Mutating a nanobody against malonyl-CoA O-methyltransferase BioC

Target sequence: MLLSHDLPPSPWVARWSHLLAPGATVLDVACGAGRHMQWFAQRGHAATGVDRAPEAIASASRFGHAMLADIEDGPWPFAGQLFGAVVVTNYLWRARLPDIVAAVAPGGVLLYETFAAGNESVGKPSRPDFLLQPGELLAACAGLRVVAYEDGFLADPERFVQRIAAVRPPEGLARSPLRYPL

Starting nanobody, numbered sequentially rather than by an antibody scheme: QVQLVETGGGLVQAGGSLRLSCVASGGTSSIIFVGWFRQAPGKERDFVAGILSKDGTTYYQDSVKGRFTISRDNAKNTVYLQMNSLKPEDTAVYYCKAVYLVTTTGSPNSEVWGRGTLVTVSS

Structure prediction before any mutation:
């Protein structure tokens, strides 16, 4: 039986990971067993993860600072903390979208991917509370610069997904426009 | 505030060895990660090697695996980078970085860089 940390990173996370500054700190929300924490640690990023599942946190702690917390109940555990990247995959709790976005430091990146409306026709999750509505990540990231955004259907395995790579502009003014390589 | 001081840089012929030291001082008990990075002229700062504070797990950029070793002496708050089989491509300013959490104050995540130490590898 493969542990979830043995799985490869999300292709979306890997594809857009070049947007991170060298050594940027990473928050992995609903980190599970830590596959993304491991991915980023291997690339020199100190990773912090949060998950409600004790067994997931036991695994994730191998790859960084792993916090056992239920972010759907109680205060946001990272109040006053900012990260060079915030990564969320396969997780949606709408009440926390503002906190997740706010945790992105100036010059930082949000990488977010999860299931979208329509997924009920092909599998799970199927409940509306677990499915992003059209444009929802764009709206949540209205204060960020969107570099990449997809809202569509993937065939293998079949799923409806919405995914975004968005940056918070750095503090201060650059003399030339910032370049975000595609 | 945590401060980092790198030492051990210098000029060395290709094939030679150097050991870099990164000494941390000031409020170091919550360090979760220490890494070495390097910056060649005209290039971005690039990851070299890192070590997790809790269990000593290490990570290496592919180009240095088998040649470089990162290690930690917790009693001295020092992280070392042993660099063997050095190549001209390893020429860079080497920086130490520490990351630590300050959760009790509500402060932002804390990161600190050292001032760097120059390593020059001549052919």
């Amino acid at each position: 039986m493969l542990l979830s940390h043995d799985l490869p990173p999300s292709p979306w996370v890997a594809r857009w990971s070049h947007l991170l500054a060298p050594g940027a700190t990473v928050l992995d929300v609903a980190c599970g067993a830590g596959r993304h924490m491991q991915w980023f640690a291997q690339r020199g990023h100190a990773a912090t993860g949060v998950d409600r599942a004790p067994e997931a946190i036991a695994s994730a702690s191998r790859f960084g600072h792993a916090m056992l917390a239920d972010i759907e109940d109680g205060p946001w555990p990272f109040a006053g903390q900012l990260f060079g990247a915030v990564v969320v995959t396969n997780y949606l709790w709408r009440a926390r979208l503002p906190d997740i976005v706010a945790a992105v430091a100036p010059g930082g990146v949000l990488l977010y991917e999860t299931f979208a409306a329509g997924n009920e026709s092909v599998g799970k999750p199927s409940r509306p509370d677990f499915l992003l509505q059209p444009g929802e990540l764009l709206a949540a990231c209205a204060g960020l610069r969107v570099v990449a955004y997809e809202d569509g259907f993937l065939a293998d395995p079949e799923r409806f997904v919405q995914r975004i790579a968005a940056v918070r502009p750095p503090e201060g003014l650059a003399r030339s426009p910032l370049r975000y390589p595609l | 505030q945590v401060q980092l001081v790198e030492t051990g840089g210098g000029l060395v012929q290709a094939g030679g060895s150097l050991r870099l030291s990164c000494v941390a001082s000031g409020g170091t008990s919550s360090i979760i990660f220490v890494g070495w990075f390097r910056q060649a002229p005209g290039k971005e700062r690039d990851f070299v090697a890192g070590i997790l504070s809790k269990d000593g797990t290490t990570y290496y950029q592919d180009s240095v695996k088998g040649r470089f070793t990162i290690s930690r002496d917790n009693a001295k708050n020092t992280v070392y980078l042993q660099m063997n089989s050095l190549k001209p491509e390893d020429t860079a300013v080497y920086y130490c970085k520490a990351v630590y959490l300050v959760t009790t104050t509500g402060s932002p995540n804390s990161e600190v860089w050292g001032r760097g130490t120059l390593v020059t590898v001549s052919s």

All structures and rankings here are predictions of interface quality, untested by experiment.

1. Y59F+L101F+G106P was made from the starting nanobody, the first template. In CDR2, Y59 lay against target A41 and Q42; in CDR3, L101 met target H65 and G106 grazed target A79 and G80. The mutant scored above the template and replaced it. F59 kept the same partners, F101 extended to target M67, F78 and Q81, and P106 settled against target G80. Broader nonpolar contact and a stiffer loop may both have helped.

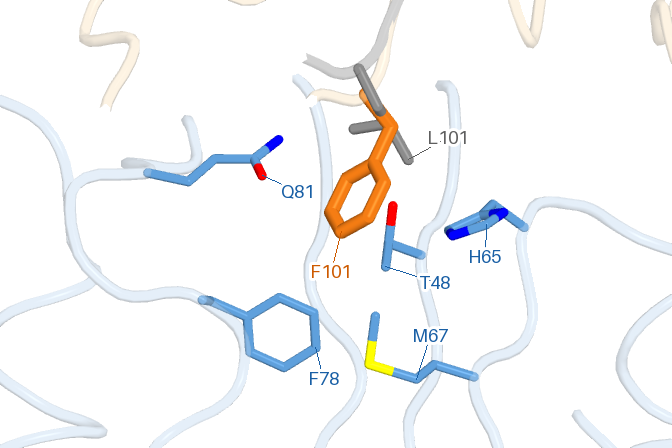
L101F near target H65, M67, F78 and Q81, with the old side chain gray, the new one orange and target residues blue. Here and below, any dashes link polar atoms that lie close in one sampled model; the text goes by what most predictions agree on, which may be fewer bonds.

2. F101Y+V102Y+P106K altered CDR3, where F101 covered the target patch around M67, V102 brushed target Q81 and P106 rested on target G80. It scored far below the template, with no reliable binding pose. Burying a hydroxyl, adding bulk or losing proline's rigidity could each have been responsible.

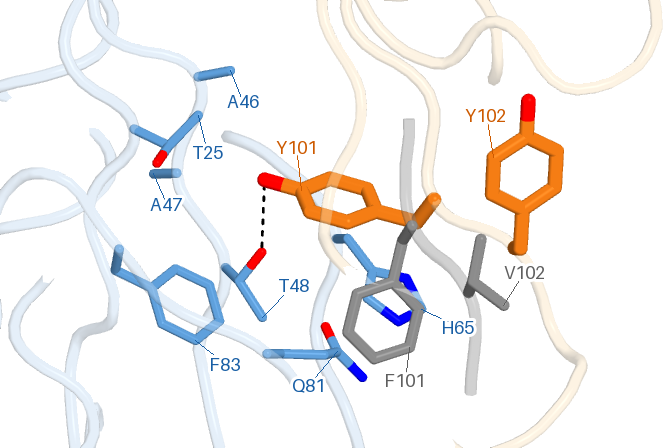
F101Y and V102Y near target T25, H65, Q81 and F83.

3. L52W+F59I+P108K changed CDR2's contacts, L52 with target F63 and G64 and F59 with target A41 and Q42, along with P108, which skimmed target G80. The result fell far below the template and could not be placed confidently. Tryptophan may have been too large for leucine's place, and isoleucine a poor substitute for a flat ring.

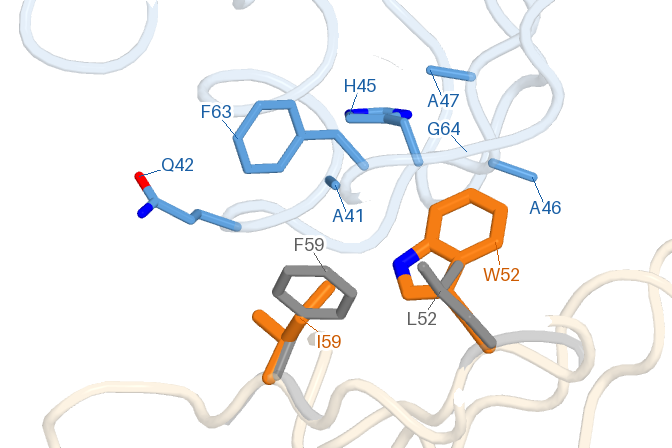
L52W and F59I near target A41, Q42, F63 and G64.

4. I32K+F59Y+V99A involved CDR1's I32, against target H65, F59 on the target's A41 helix, and CDR3's V99, against target T25 and A46. This mutant scored far below the template, its position uncertain. Since the starting nanobody had accommodated Y59, the new charge at 32 or the smaller side chain at 99 seemed likelier causes.

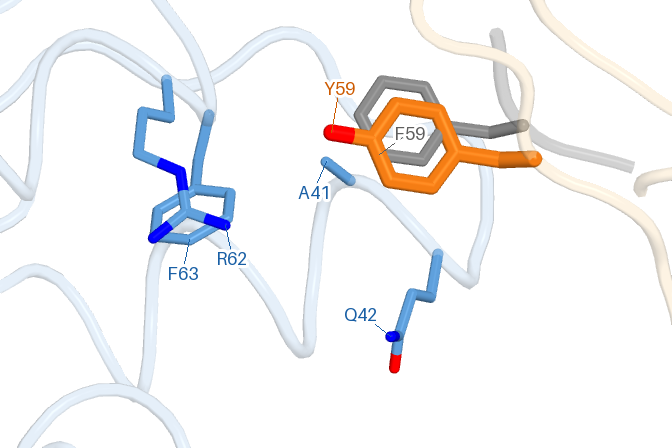
F59Y near target A41, Q42, R62 and F63.

5. In F33L+F59Y+K97L, the old F33 of CDR1 touched target A46, F59 touched target A41 and Q42, and K97 of CDR3 hydrogen-bonded to the backbone of target G23. The score dropped far below the template's, and no convincing pose emerged. Leucine's side chain cannot donate that hydrogen bond, and it may also have filled position 33 poorly.

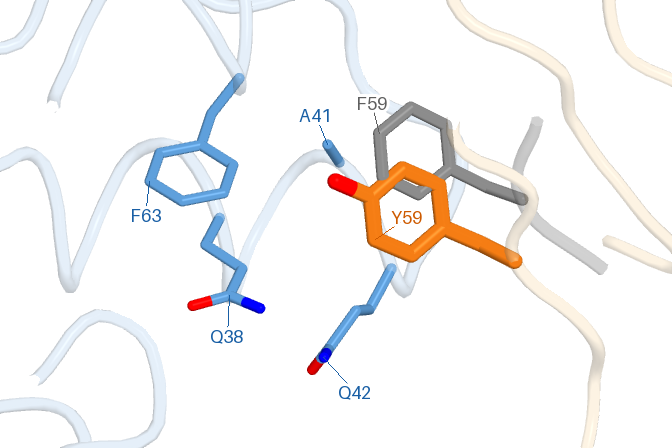
F59Y near target Q38, A41, Q42 and F63.

6. F33T+T57N+V102Q replaced the ring on target A46 and residues lightly touching target R62 and Q81, respectively. It scored far below the template. N57 gained a hydrogen bond to the backbone of target R62, but T33 scarcely reached target A46, Q102 had no lasting contact, and binder F101 lost target M67. The lost packing probably outweighed the new bond.

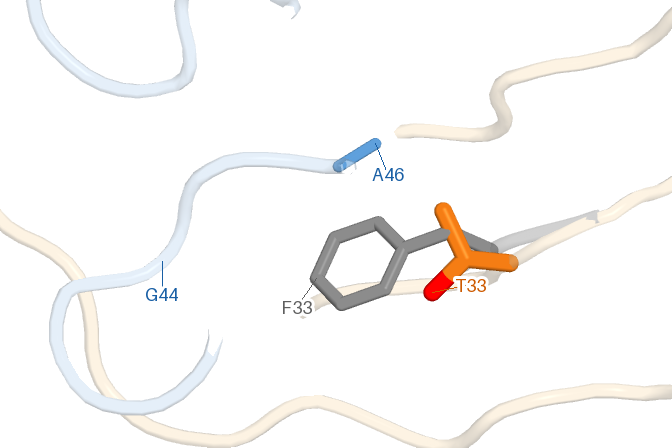
F33T near target G44 and A46.

7. F33Y+L52N+E111Y changed F33 on target A46, L52 on target F63 and G64, and CDR3's E111 on target T25. Far below the template in score, it yielded no dependable pose. Polar groups at 33 and 52 may have shed water without finding partners, though Y111 could also have interfered.

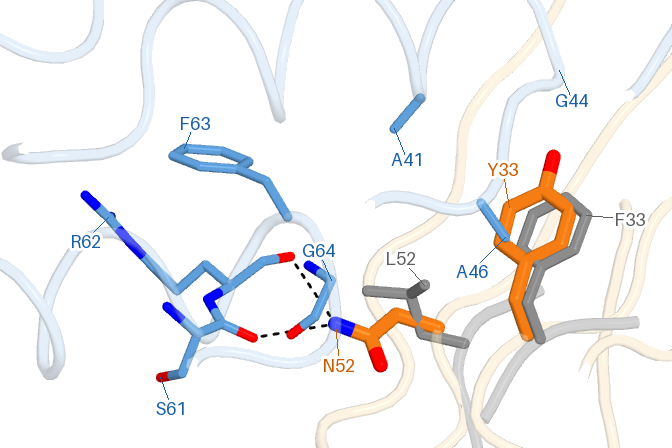
L52N and F33Y near target A41, A46, F63 and G64.

8. F33M+Y100R exchanged the ring against target A46 and a CDR3 tyrosine with no consistent target contact. The pair scored above the template and was carried forward. M33 still touched target A46, and R100 likewise stayed off the target. Flexible methionine might have fitted more comfortably, but the contacts did not explain the gain.

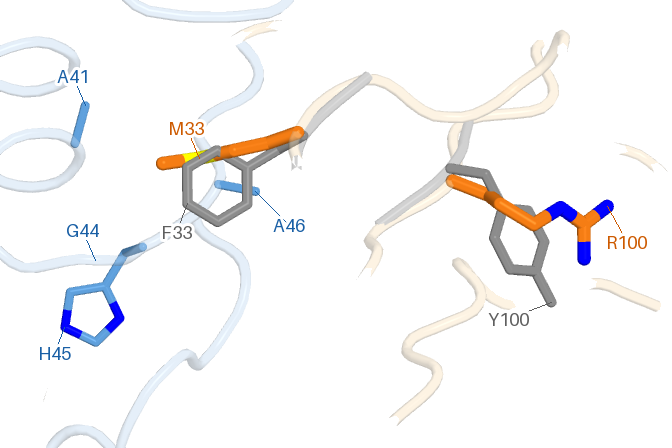
F33M and Y100R, with target A41, G44, H45 and A46.

9. L52Q+F101L+P106V affected L52 on target F63 and G64, F101 on the target's M67 patch, and P106, now only just touching target G80. The mutant came in below the template. Q52 traded packing for a hydrogen bond to the backbone of target F63, L101 retained only target H65, and V106 drifted away. Binder I32 also lost target H65. New backbone bonds from binder K54 to target S61 and binder E111 to target T25, plus contact between binder M33 and target G44, apparently did not compensate.

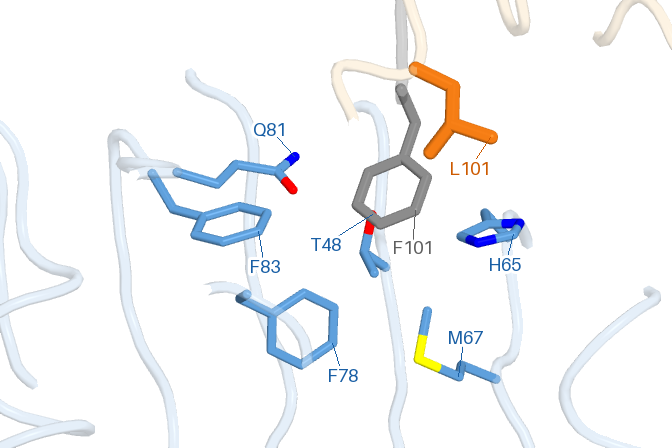
F101L near target H65, M67, F78 and Q81.

10. M33W+K97H+S107I changed M33 on target A46, K97 with its bond to target G23, and CDR3's S107, which brushed target Q81. Scoring above the template, it became the new one. W33 spanned target A41, G44 and A46, H97 leaned on target G23, and I107 grazed target G80. Binder F37 and P106 gained packing with target P22 and G80, respectively. Small target residues leave room for a broad ring, so W33 plausibly helped, although it was not tested alone.

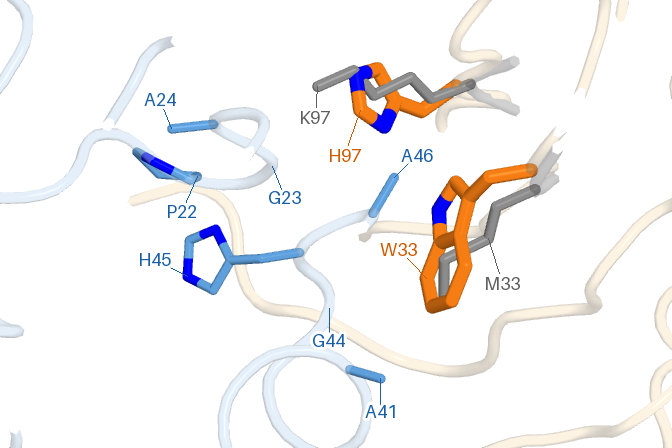
M33W and K97H near target G23, A41, G44 and A46.

11. I107S+P108T+S110W lay along CDR3's fringe: I107 skimmed target G80, P108 had no regular partner, and S110 brushed target T25 and L82. It scored about level with the template, which was kept. S107 and T108 stayed clear of the target, while W110 reached target Q81. That gain may have been offset by losing binder V102's backbone bond to target Q81 and binder E111's packing on target T25.

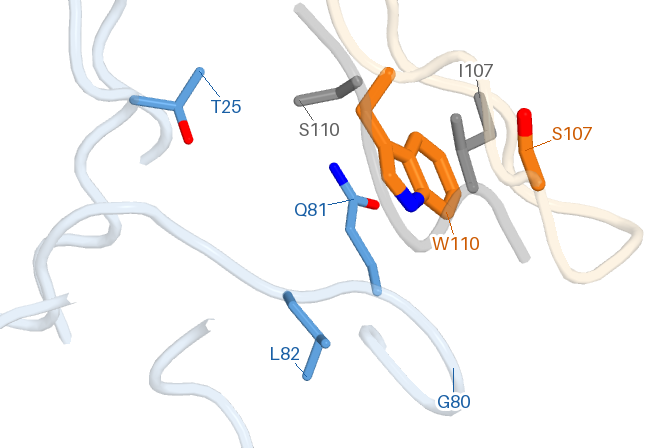
S110W and I107S near target T25, G80, Q81 and L82.

12. I107V+E111P replaced I107, at the edge of target G80, and E111, which lay against target T25 and hydrogen-bonded to its backbone. The score was roughly unchanged, so the template stayed. V107 and P111 made only glancing contact with target L82 and G23, respectively. A new bond from binder H97 to the backbone of target G23 may have made up for the lost one.

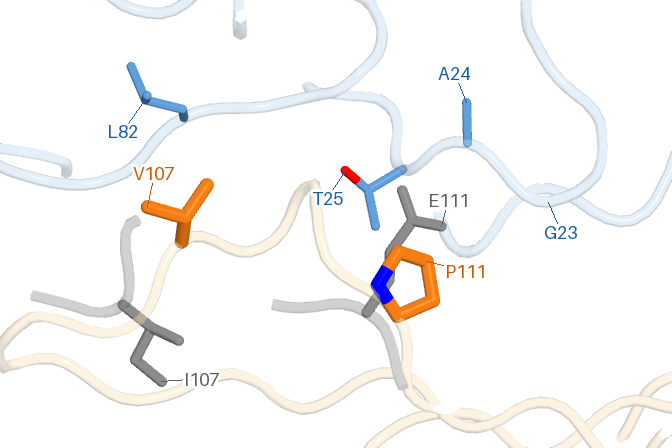
E111P and I107V near target G23, T25 and L82.

13. I32T+T57I+S110N changed residues in faint contact with the target: I32 with T48 and H65, T57 with R62, and S110 with T25 and L82. The mutant about tied with the template and was not adopted. T32 still brushed target H65, I57 pressed on target R62, and N110 bonded to the backbone of target L82, while binder E111 lost its packing on target T25. These peripheral changes seemed to balance out.

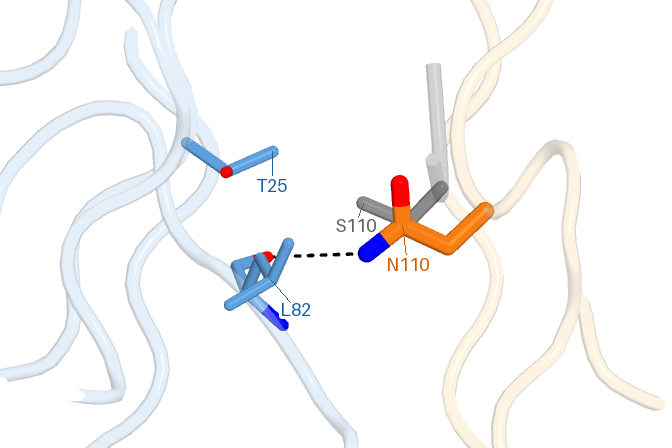
S110N near target T25 and L82.

14. L52S+V99Q put polar side chains where L52 met target F63 and G64 and V99 met target T25 and A46. It landed far below the template. S52 lost steady contact, whereas Q99 kept valine's partners and added a bond to the backbone of target G23. Binder V102's bond to target Q81 and binder E111's packing on target T25 disappeared. An unfilled space at 52 and a disturbed CDR3 were both plausible causes.

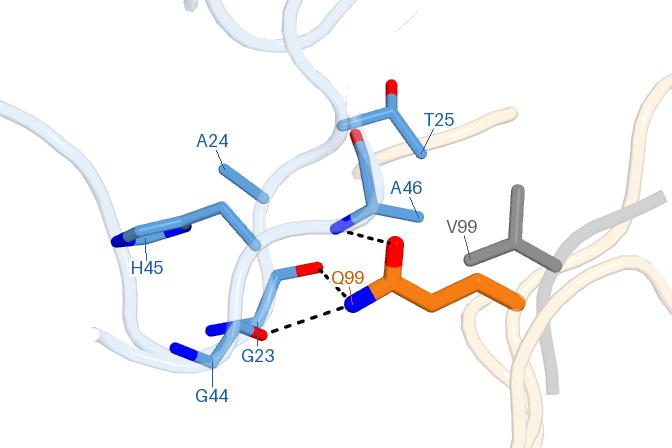
V99Q near target G23, T25 and A46.

15. F59I+V102Y+S110W changed F59, now against target A41, Q42 and F63; V102, whose backbone bonded to target Q81; and S110, beside target T25 and L82. This combination scored below the template. Y102 preserved the bond and W110 lay on target T25 and F83, but I59 missed target F63. Binder W33 lost target A41, and binder E111 its packing on target T25. With W110 tolerated in mutant 11, suspicion fell on the lost ring at 59 or the bulk at 102.

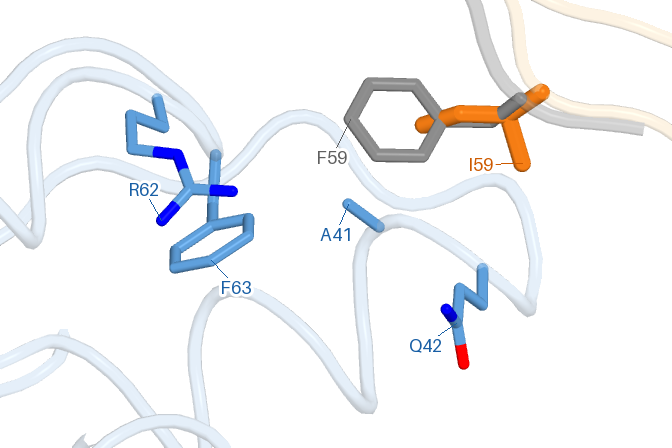
F59I near target A41, Q42, R62 and F63.

16. T57H+F101L exchanged T57, which grazed target R62, and F101, spread over target H65, M67, F78 and Q81. It scored on a par with the template, which remained. L101 held only target H65 and binder P106 lost its packing on target G80, but H57 bonded to the backbone of target R62 and met target F63. Either H57 compensated or the ring at 101 mattered less than its contacts suggested.

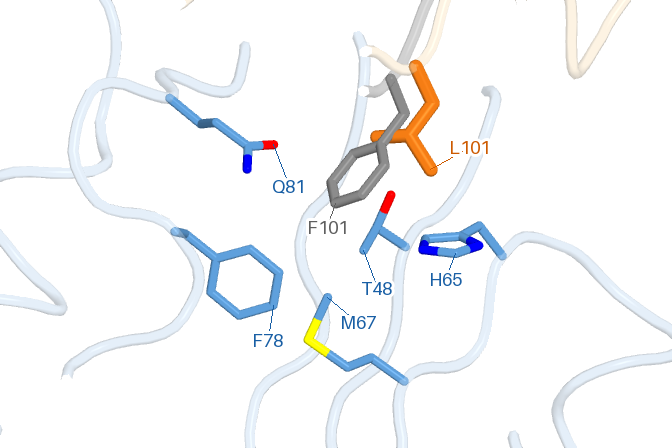
F101L near target T48, H65, M67, F78 and Q81.

17. T57A+F101I again changed T57, beside target R62, and F101, on the target's M67 patch. The mutant scored about the same as the template and was set aside. A57 merely brushed target R62, I101 kept only target H65, and binder V102 lost its bond to target Q81. With no evident compensation, the ring at 101 appeared dispensable in this template.

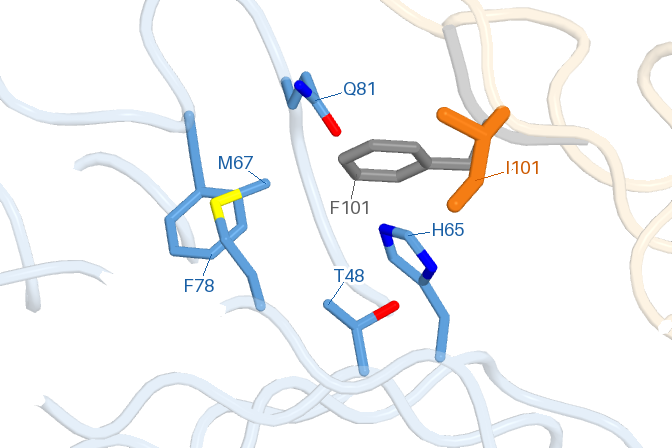
F101I near target T48, H65, M67, F78 and Q81.

The best design was mutant 10, which scored far above the starting nanobody and had a confidently predicted interface. It carried F33W+Y59F+K97H+Y100R+L101F+G106P+S107I.

Final sequence: QVQLVETGGGLVQAGGSLRLSCVASGGTSSIIWVGWFRQAPGKERDFVAGILSKDGTTFYQDSVKGRFTISRDNAKNTVYLQMNSLKPEDTAVYYCHAVRFVTTTPIPNSEVWGRGTLVTVSS

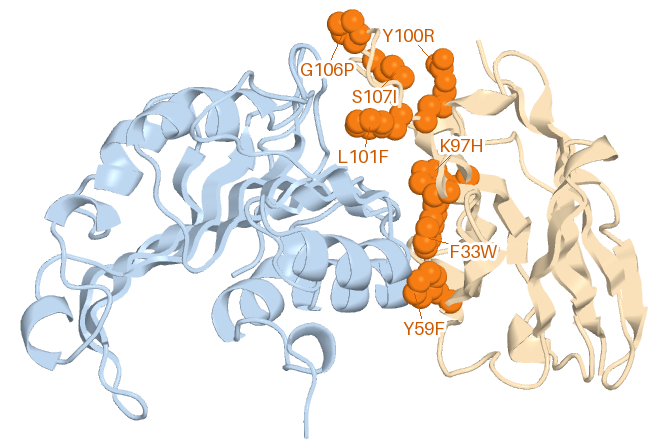
The final complex, with the target pale blue, the nanobody pale orange and side chains differing from the start as orange spheres.

The predictions favored close, largely nonpolar packing on this target, though mutations always came in groups and individual roles remain inferences. At binder position 33 they favored a large side chain, with tryptophan covering target A41, G44 and A46. They also favored leucine at 52 against target F63 and G64, an aromatic ring at 59 on the target's A41 helix, and valine at 99 against target T25 and A46. Lysine or histidine at 97 suited target G23. Binder framework residues F37, R45 and F47, never varied, covered target P22, G23 and Q42 through G44.

At binder position 101, phenylalanine reached furthest, but leucine or isoleucine could serve. Every improved mutant had proline at 106, while positions 57, 107 and 110 accepted varied chemistry.

The predictions argued against a small polar residue at binder position 33, replacing L52 or V99, isoleucine at 59 and tyrosine at 102. Above all, they disfavored giving up central packing for an extra hydrogen bond.